# Designing a minibinder for an archaeal PadR domain protein

The target is an archaeal transcription regulator PadR N-terminal domain-containing protein.

Target sequence: MPDTTRYKYIGHPIRLMSRVPDSEECCPPSCCDMRGMLSFQILWELSKKPMNGQELARRIAERRGSRPTPGTIYPALRDLAVRKLIDGTSDGKQVVYTLTETGKQGLVEARRYFYHAFGDIFEDCKTSHSV

Starting binder sequence: GLRRILRQIERAIDRGNKDLALMRFVEILDRLRDALRRRGASEEDRRGLRRLYRDLDNFDEDVPFEEFRETLRRLRQFMEQADLEGLMDEPDN

The two are predicted to dock like this:
């Protein structure tokens, strides 16, 4: 295969391995500060189904390539709950988080903003995977 | 106060609620960090606190409760060694 195959496949091991990529290949870029996106990622995952903090950490790890630590994710969950964007309910074995109506609205607004602010930037990434 | 958070950690461990235990561990470490910042913490105290955060960095749903109990014991030890037990009964906020 030519050089384009080497570029694409070296940087994206997911199609060759488990769903959790190695952290060096999916790490946040060094050129940009991406630490502020955790709350958005939490809201997005909770839009799919309710889940506890450890399942959130695992699913975010699958997307980001690194698992947020307890010292990172629980303050973010606490902030979202204080802002009434999520609810946490204990069943005695776990705390399960759900989006509130305010949280659903906030996610719609955030996705619209990110689409307008960044959406076209990513179009070349999808089309650069040419055959 | 911190005594209430410590009791909540103990209860969460006894009831098998790892998520709540981790949440409360982080909460109490954050309060200890803030208290040490106000006091002008020694480097030894800062290292001890960083070690406790590091202990939790690897905790997830697969870590056995024996490790949670050990971490709670280390936390109490740190509070005693750093002279932070006076915060046990301070009001929240």
């Amino acid at each position: 295969m030519p050089d384009t195959t080497r570029y694409k496949y070296i940087g994206h091991p997911i199609r060759l391995m488990s769903r959790v990529p190695d952290s060096e290949e999916c790490c946040p870029p060094s050129c940009c500060d991406m630490r502020g996106m955790l709350s958005f990622q939490i809201l997005w995952e909770l839009s799919k189904k309710p889940m506890n903090g450890q399942e959130l950490a695992r699913r975010i790890a699958e997307r980001r390539g690194s698992r947020p630590t307890p010292g990172t994710i629980y303050p973010a969950l606490r902030d979202l709950a204080v802002r009434k964007l999520i609810d946490g309910t204990s069943d005695g074995k776990q705390v399960v988080y759900t989006l509130t109506e305010t949280g659903k609205q906030g996610l719609v607004e955030a996705r619209r903003y990110f689409y307008h602010a960044f959406g076209d930037i990513f179009e070349d990434c999808k089309t650069s995977h040419s055959v | 106060g911190l005594r209430r958070i410590l009791r909540q950690i103990e209860r969460a461990i006894d009831r098998g609620n790892k998520d709540l235990a981790l949440m409360r561990f982080v909460e109490i470490l954050d309060r200890l960090r803030d208290a040490l910042r106000r006091r002008g913490a020694s480097e030894e105290d800062r290292r001890g606190l960083r070690r406790l955060y590091r202990d939790l960095d690897n905790f997830d749903e697969d870590v056995p409760f024996e490790e949670f109990r050990e971490t709670l014991r280390r936390l109490r030890q740190f509070m005693e060694q750093a002279d932070l037990e006076g915060l046990m009964d301070e009001p929240d906020n």

None of these binders has been made or tested, so every structure and binding effect described here is a prediction.

## The binder's second helix

Round 1: What does D19Y do? The binder's Asp19 lies against the target's Asn52 and Tyr74, and hydrogen-bonds to Tyr74 and the backbone of Gly53.

Result: Predicted affinity falls sharply, and the variant has no reliable docked position. A short carboxylate can accept hydrogen bonds close to the target's backbone, where a bulky ring probably cannot fit. The starting design remains the current lead.

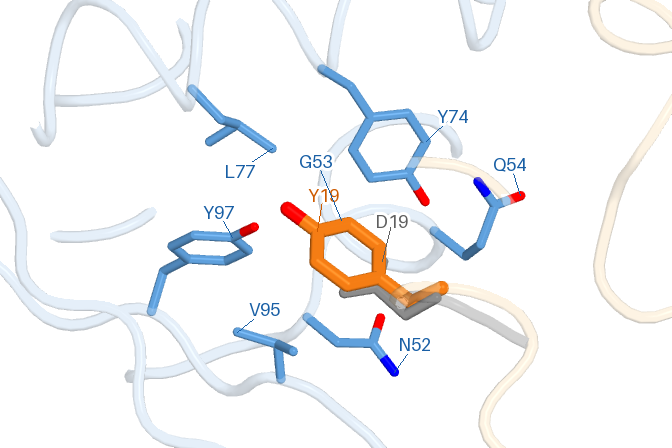
D19Y, overlaid on the earlier pose near the target's Asn52, Gly53 and Tyr74, with the old side chain gray, the new one orange and target residues blue. Each close-up shows one of several predicted models, with close polar atoms joined by dashes; the text follows the consensus of the predictions, so the two can differ.

Round 2: How does L22E fare, replacing a leucine that rests on the target's Gln54, Pro70 and Tyr74?

Result: The variant is predicted to bind far more weakly, and its placement becomes uncertain. Glutamate likely pays to shed water beside proline and tyrosine rings that offer no compensating charge. Leu22 stays.

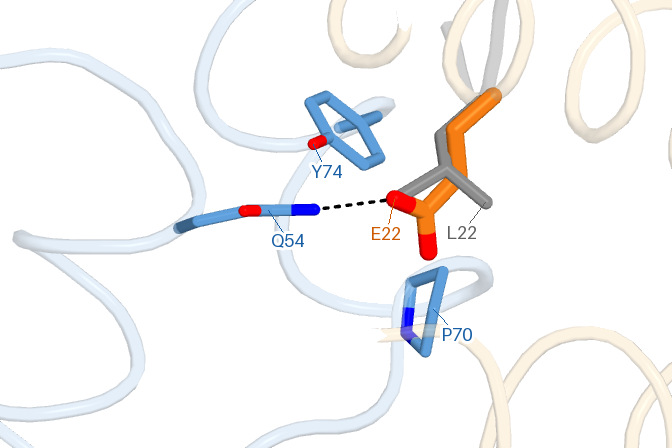
L22E beside the target's Gln54, Pro70 and Tyr74.

Round 3: What follows from D19Q/V26A? Asp19 hydrogen-bonds to the target's Gly53 and Tyr74, while binder Val26 touches the target's Pro70, Gly71 and Pro75.

Result: Predicted affinity falls steeply, with no dependable model of the complex. Glutamine is longer than aspartate and uncharged, and alanine offers less nonpolar surface than valine. Either could be responsible, and neither is kept.

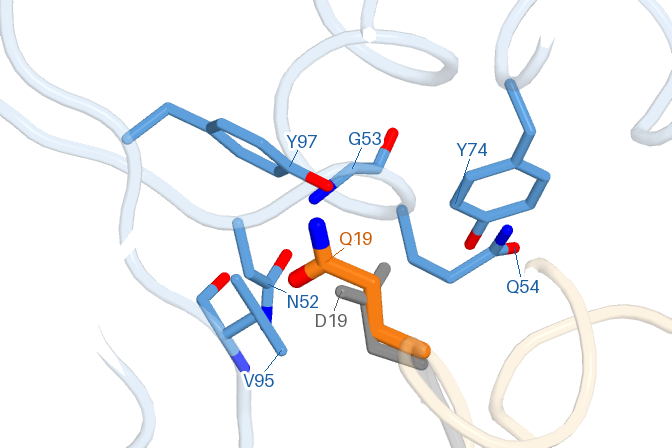
D19Q, superimposed on the earlier pose near the target's Asn52, Gly53 and Tyr74.

Round 4: What about M23Y, where the binder's methionine contacts the target's Tyr74 and Val95?

Result: This design is predicted to bind more tightly and becomes the current lead. Tyr23 lies against the target's Tyr74 and Arg78. It may suit this spot better than flexible methionine does, though the contacts alone do not say why.

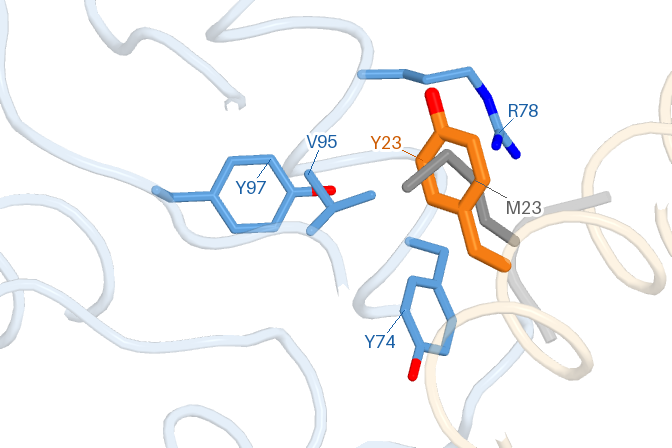
M23Y among the target's Tyr74, Arg78, Val95 and Tyr97.

Round 5: What is the effect of Y23E/V26L? In the current lead, Tyr23 meets the target's Tyr74 and Arg78, and Val26 meets its Pro70, Gly71, Tyr74 and Pro75.

Result: Predicted affinity falls a long way, and no trustworthy pose emerges. A charge beside the target's Tyr74 may be costly even with Arg78 nearby, or leucine may have the wrong shape for the proline patch. The pair is discarded without separating these explanations.

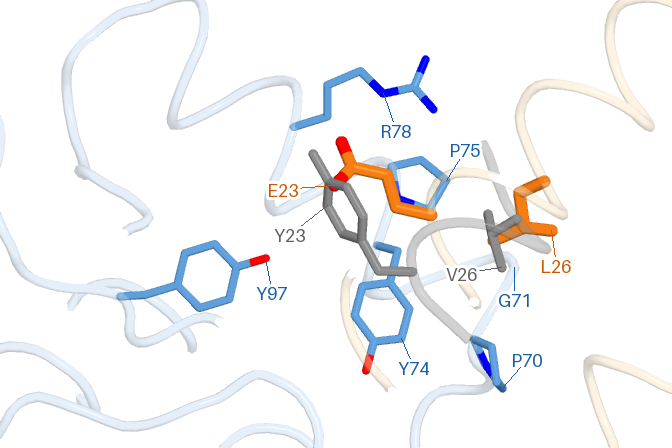
Y23E/V26L facing the target's Pro70, Gly71, Tyr74, Pro75 and Arg78.

Round 6: Does K18Y matter, given that the binder's Lys18 has no lasting contact with the target?

Result: Predicted affinity rises, and the substitution joins the current lead. Tyr18 makes no steady contact here either, but other binder residues gain some: Asp19 touches the target's Gln94 and hydrogen-bonds to its Val95 backbone, and Tyr23 reaches Val95. The benefit seems indirect, perhaps a change in how the helix sits.

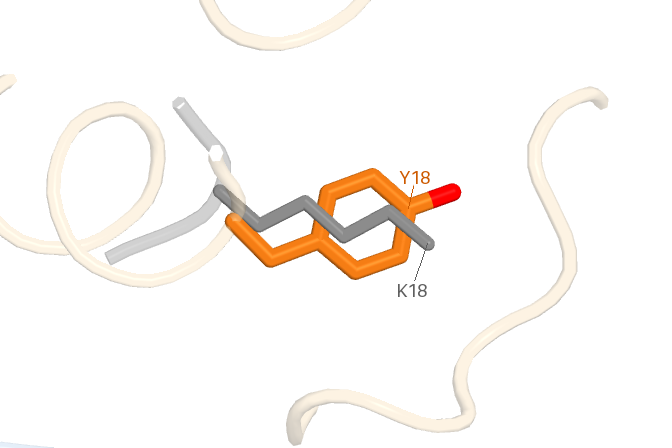
K18Y, with no target residue near enough to be drawn.

Round 7: What happens with V26F/D34E? Val26 sits on the target's Pro70, Gly71, Tyr74 and Pro75, whereas binder Asp34 has no regular partner on the target.

Result: The pair is predicted to bind more tightly, and both substitutions are carried forward. Phe26 covers the same residues as valine, and Glu34 stays clear of the target. Binder Leu20 gains the target's Gly92 and Gln94, and binder Asp57 gains a hydrogen bond to Thr69, while Asp19 and Leu22 lose interactions with the target's Gln54.

A flat aromatic ring plausibly suits this patch, since glycine leaves room and prolines stack well against rings. Still, Glu34 may share the credit.

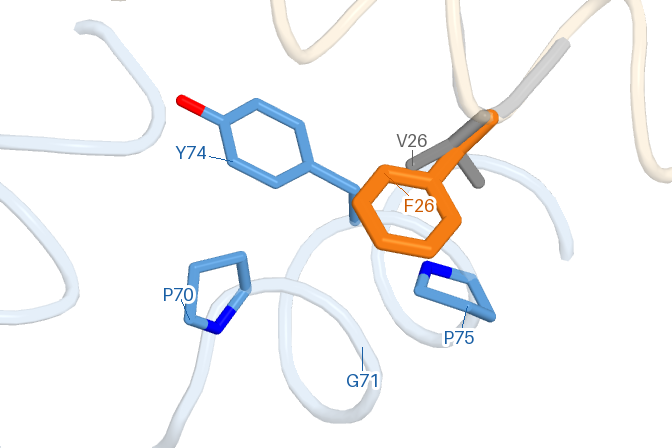
V26F against the target's Pro70, Gly71, Tyr74 and Pro75, with the old binder overlaid on the new pose.

## The third helix, its adjoining loop and the target's N-terminal region

Round 8: How does N58Q/D62S turn out? The backbone of binder Asn58 hydrogen-bonds to the target's Lys8 and Tyr9. In the following loop, Asp62 forms a salt bridge with the target's Arg15 and a backbone hydrogen bond to its His12.

Result: Predicted affinity falls sharply, so the pair is dropped. The binder shifts, and neither new residue holds a contact. Binder Asp60 and Val63 also let go of the target's Tyr9, and Asp57 stops packing on Gly71. Serine cannot replace a salt bridge, which may contribute, but the change at position 58 could matter too.

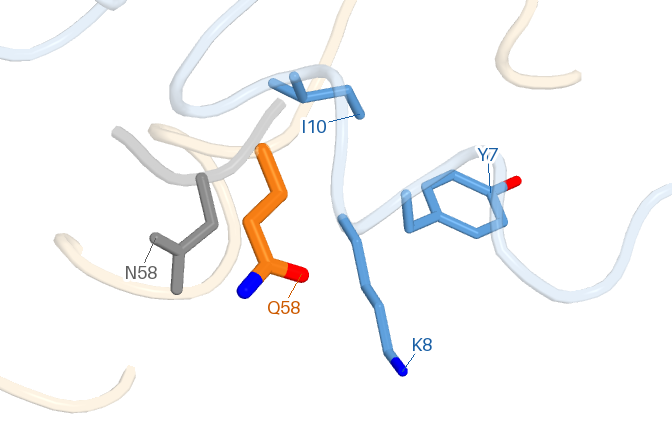
N58Q near the target's Tyr7, Lys8 and Ile10.

Round 9: What does D57E change? The binder's Asp57 nestles against the target's Thr69 and Gly71, hydrogen-bonding to Thr69 and to the Gly71 backbone.

Result: The variant is predicted to bind much more weakly, and Asp57 stays. Glu57 has only a backbone-to-backbone hydrogen bond with the target's Gly71, and the binder's backbone bonds to the target's Lys8 and Tyr9 disappear. The charge is unchanged, so the extra methylene probably carries the carboxylate past its partners.

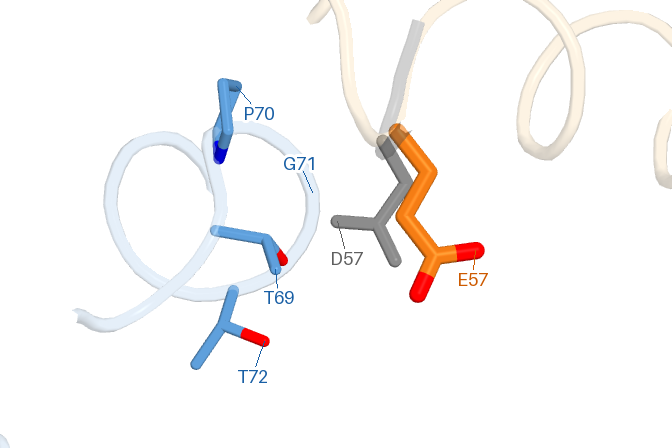
D57E beside the target's Thr69, Pro70, Gly71 and Thr72.

Round 10: What comes of L20I/E67D? Leu20, in the second helix, rests on the target's Gly92, Lys93 and Gln94, and Glu67, in the fourth, touches the target's Tyr9.

Result: There is a large fall in predicted affinity, and the current lead stands. Ile20 keeps only the target's Gln94, Asp67 makes no steady contact, and binder Asn58 and Asp60 lose their backbone bonds to the target. Earlier branching at position 20 and shorter reach at 67 could each loosen the fit.

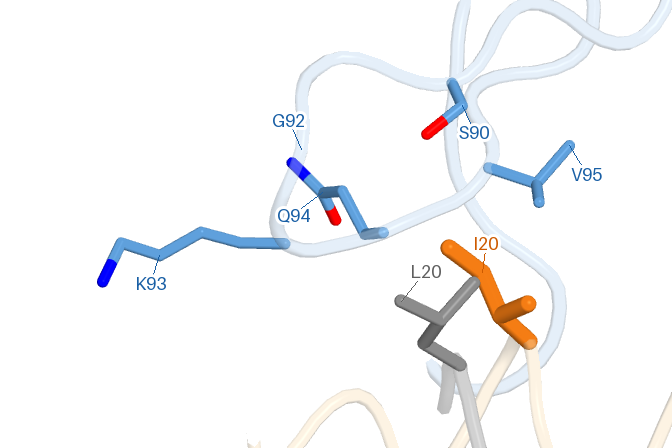
L20I next to the target's Gly92, Lys93 and Gln94.

Round 11: And F59V/V63N, both in the binder's loop? Phe59 only grazes the target's Lys8, Tyr9 and Pro70, while Val63 leans on Tyr9.

Result: Predicted affinity rises, making this the current lead. Neither new residue contacts the target steadily, binder Asn58 gives up its bonds to the target's Lys8 and Tyr9, and Asp57 no longer packs on Gly71. These losses do not explain the gain. They do suggest that the target's N-terminal region is dispensable, and that losing it may not account for the preceding setbacks.

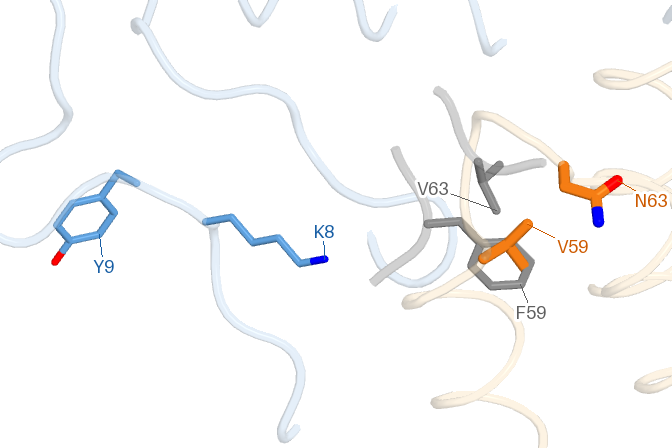
F59V/V63N near the target's Lys8 and Tyr9.

## Around the target's Arg78, Val95 and Thr69

Round 12: What is the effect of D30G, where the binder's aspartate lies against the target's Arg78 and forms a salt bridge with it?

Result: Predicted affinity is essentially unchanged, although Gly30 has no steady contact. The salt bridge apparently adds little, perhaps because water competes for both charges. With nothing gained, the current lead keeps Asp30.

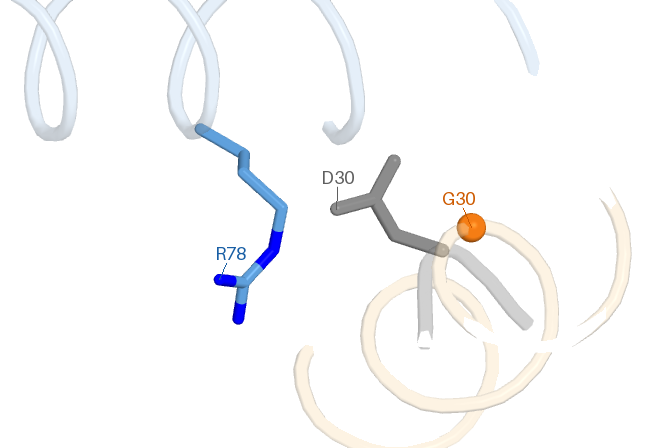
D30G opposite the target's Arg78.

Round 13: How does N17S/R24K fare? Binder Asn17 hydrogen-bonds to the backbone of the target's Gly92 and touches Lys93, while binder Arg24 just brushes the target's Ser90.

Result: The design is predicted to bind more weakly and is set aside. Ser17 still touches the target's Lys93 but lacks the hydrogen bond, and Lys24 makes no lasting contact. Serine may be too short to reach the target's Gly92, though a cost from Lys24 cannot be excluded.

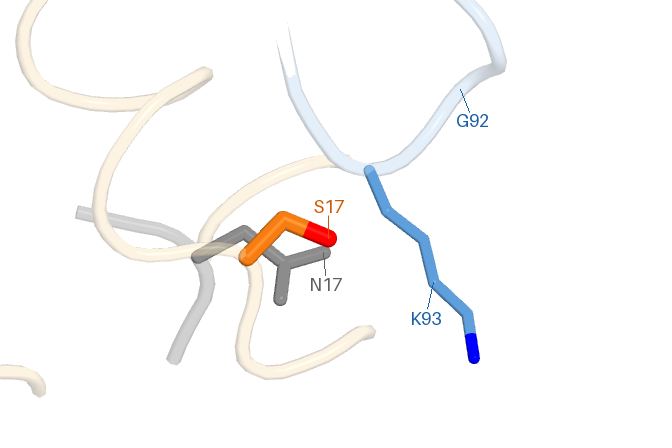
N17S beside the target's Gly92 and Lys93.

Round 14: What about Y23F, which removes the hydroxyl from a binder ring lying on the target's Tyr74 and Val95?

Result: Predicted affinity falls, so Tyr23 stays. Phe23 contacts the target's Arg78 instead. Binder Asp19 loses its hold on the target's Gln94 and Val95, Asn17 swaps its hydrogen bond from Gly92 to Ser90, and the backbone of binder Arg15 bonds to the target's Lys93. No hydrogen bond from the tyrosine is evident, so the cost more likely reflects this rearrangement.

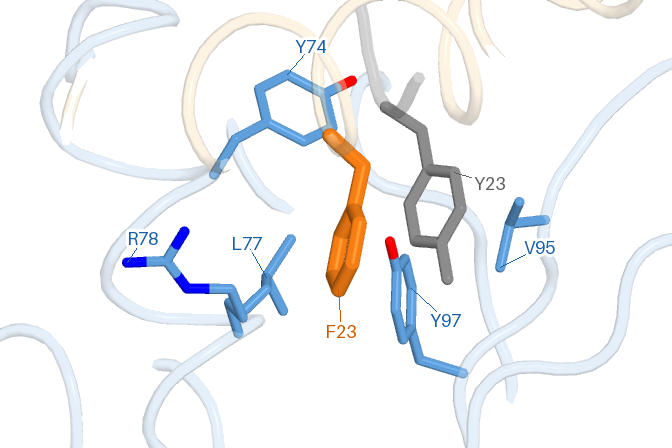
Y23F among the target's Tyr74, Arg78, Val95 and Tyr97.

Round 15: Does N58E make a difference, with the binder's Asn58 now lacking any steady target contact?

Result: The variant is predicted to bind about as tightly as the current lead and is not adopted. Glu58 finds no partner either, although binder Tyr23 picks up the target's Tyr97. Position 58 appears tolerant in this design.

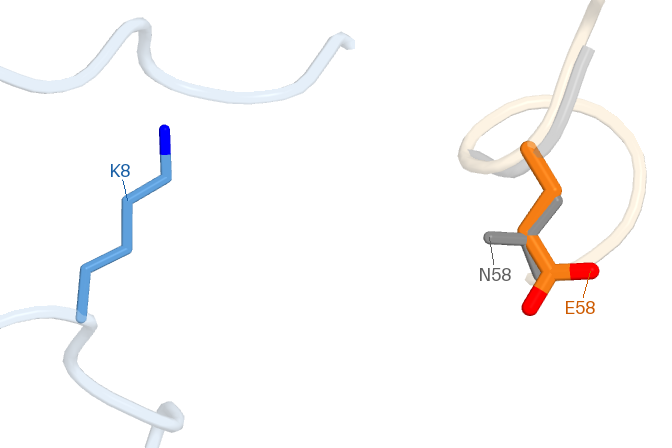
N58E near the target's Lys8.

Round 16: What happens when Y23V replaces the ring that contacts the target's Tyr74 and Val95?

Result: Predicted affinity holds about level, and the current lead is retained. Val23 touches the same target residues, and binder Asp57 again packs on the target's Gly71. Neither a ring nor a hydroxyl is therefore required here. Keeping Tyr74 and Val95 engaged may count for more, though methionine also touched both in the starting design and was bettered by tyrosine.

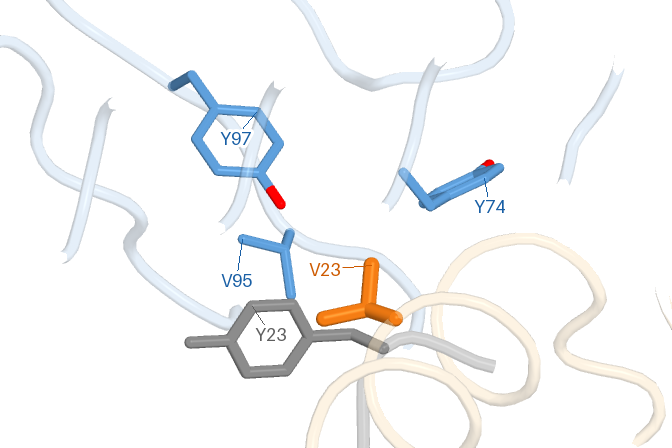
Y23V beside the target's Tyr74, Val95 and Tyr97.

Round 17: How does D57E behave now that the neighboring loop carries Val59 and Asn63? Asp57 still touches the target's Thr69 and hydrogen-bonds to it and to the Gly71 backbone.

Result: Predicted affinity again falls steeply, and Asp57 is kept. Glu57 touches the target's Gly71 without those hydrogen bonds, and binder Tyr23 loses the target's Tyr74. A salt bridge from binder Glu61 to the target's Arg67 does not compensate. The same outcome in both settings points to side-chain length as the problem.

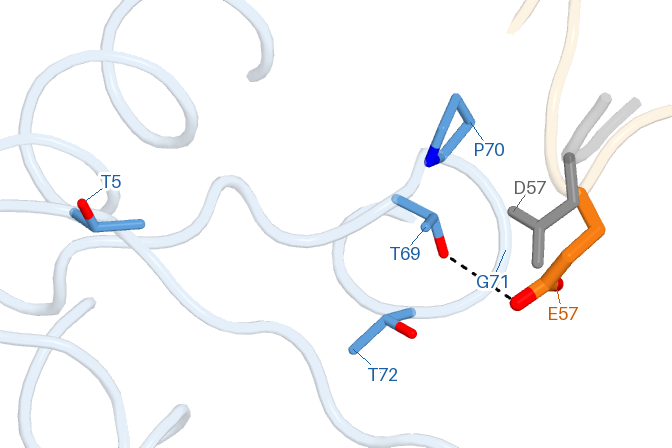
D57E near the target's Thr69, Pro70, Gly71 and Thr72.

Round 18: What does Y23F/F26I do? Tyr23 contacts the target's Tyr74 and Val95, and Phe26 spans its Pro70, Gly71, Tyr74 and Pro75.

Result: The pair is predicted to bind far more weakly and is not kept. Phe23 retains tyrosine's partners, but Ile26 misses the target's Gly71. Binder Leu20 also loses the target's Gly92, and Asp57 its hydrogen bond to Thr69. The fall exceeds that for Y23F alone, suggesting that isoleucine covers this patch less well than a ring does.

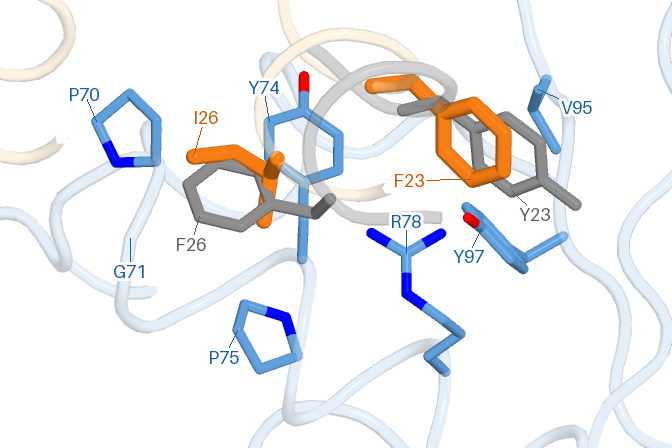
Y23F/F26I facing the target's Pro70, Gly71, Tyr74, Pro75 and Val95.

## The whole interface

The best design is the lead from round 11, carrying K18Y/M23Y/V26F/D34E/F59V/V63N. It is predicted to bind far more tightly than the starting design, and its interface is modelled with confidence. In that model, binder Tyr18 also touches the target's Gln54.

Final binder sequence: GLRRILRQIERAIDRGNYDLALYRFFEILDRLREALRRRGASEEDRRGLRRLYRDLDNVDEDNPFEEFRETLRRLRQFMEQADLEGLMDEPDN

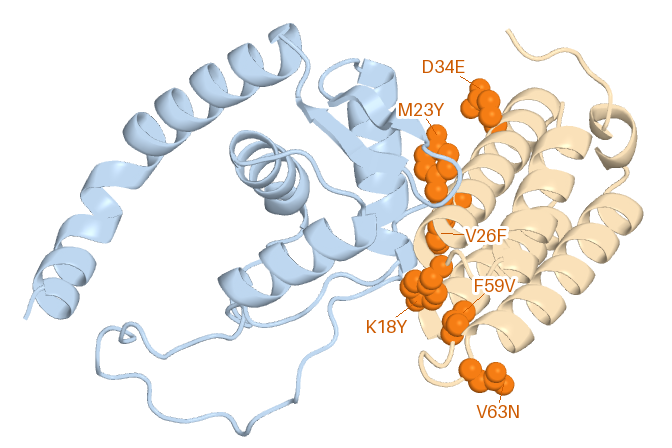
The final complex, with the target pale blue, the binder pale orange and side chains that differ from the start shown as orange spheres.

What does this target want from a binder? The predictions favor a nonpolar helix face over the target's Pro70, Gly71, Tyr74, Pro75 and Val95. That means leucine at binder position 22, probably phenylalanine at 26, and tyrosine or valine at 23, with tyrosine at 18 helping at the edge.

They also favor short aspartates on either side of that face. Binder Asp19 hydrogen-bonds to the target's Tyr74 and the backbones of Gly53 and Val95, and binder Asp57 to the target's Thr69 and the Gly71 backbone. Binder Asn17 and Leu20 seem worth keeping against the target's loop from Gly92 to Gln94, although each was changed only as part of a pair.

The predictions argue against longer or bulkier side chains at 19 and 57, a negative charge at 22 and perhaps 23, and phenylalanine at 23. They put little weight on the salt bridge to the target's Arg78 or on contacts with its Lys8 and Tyr9.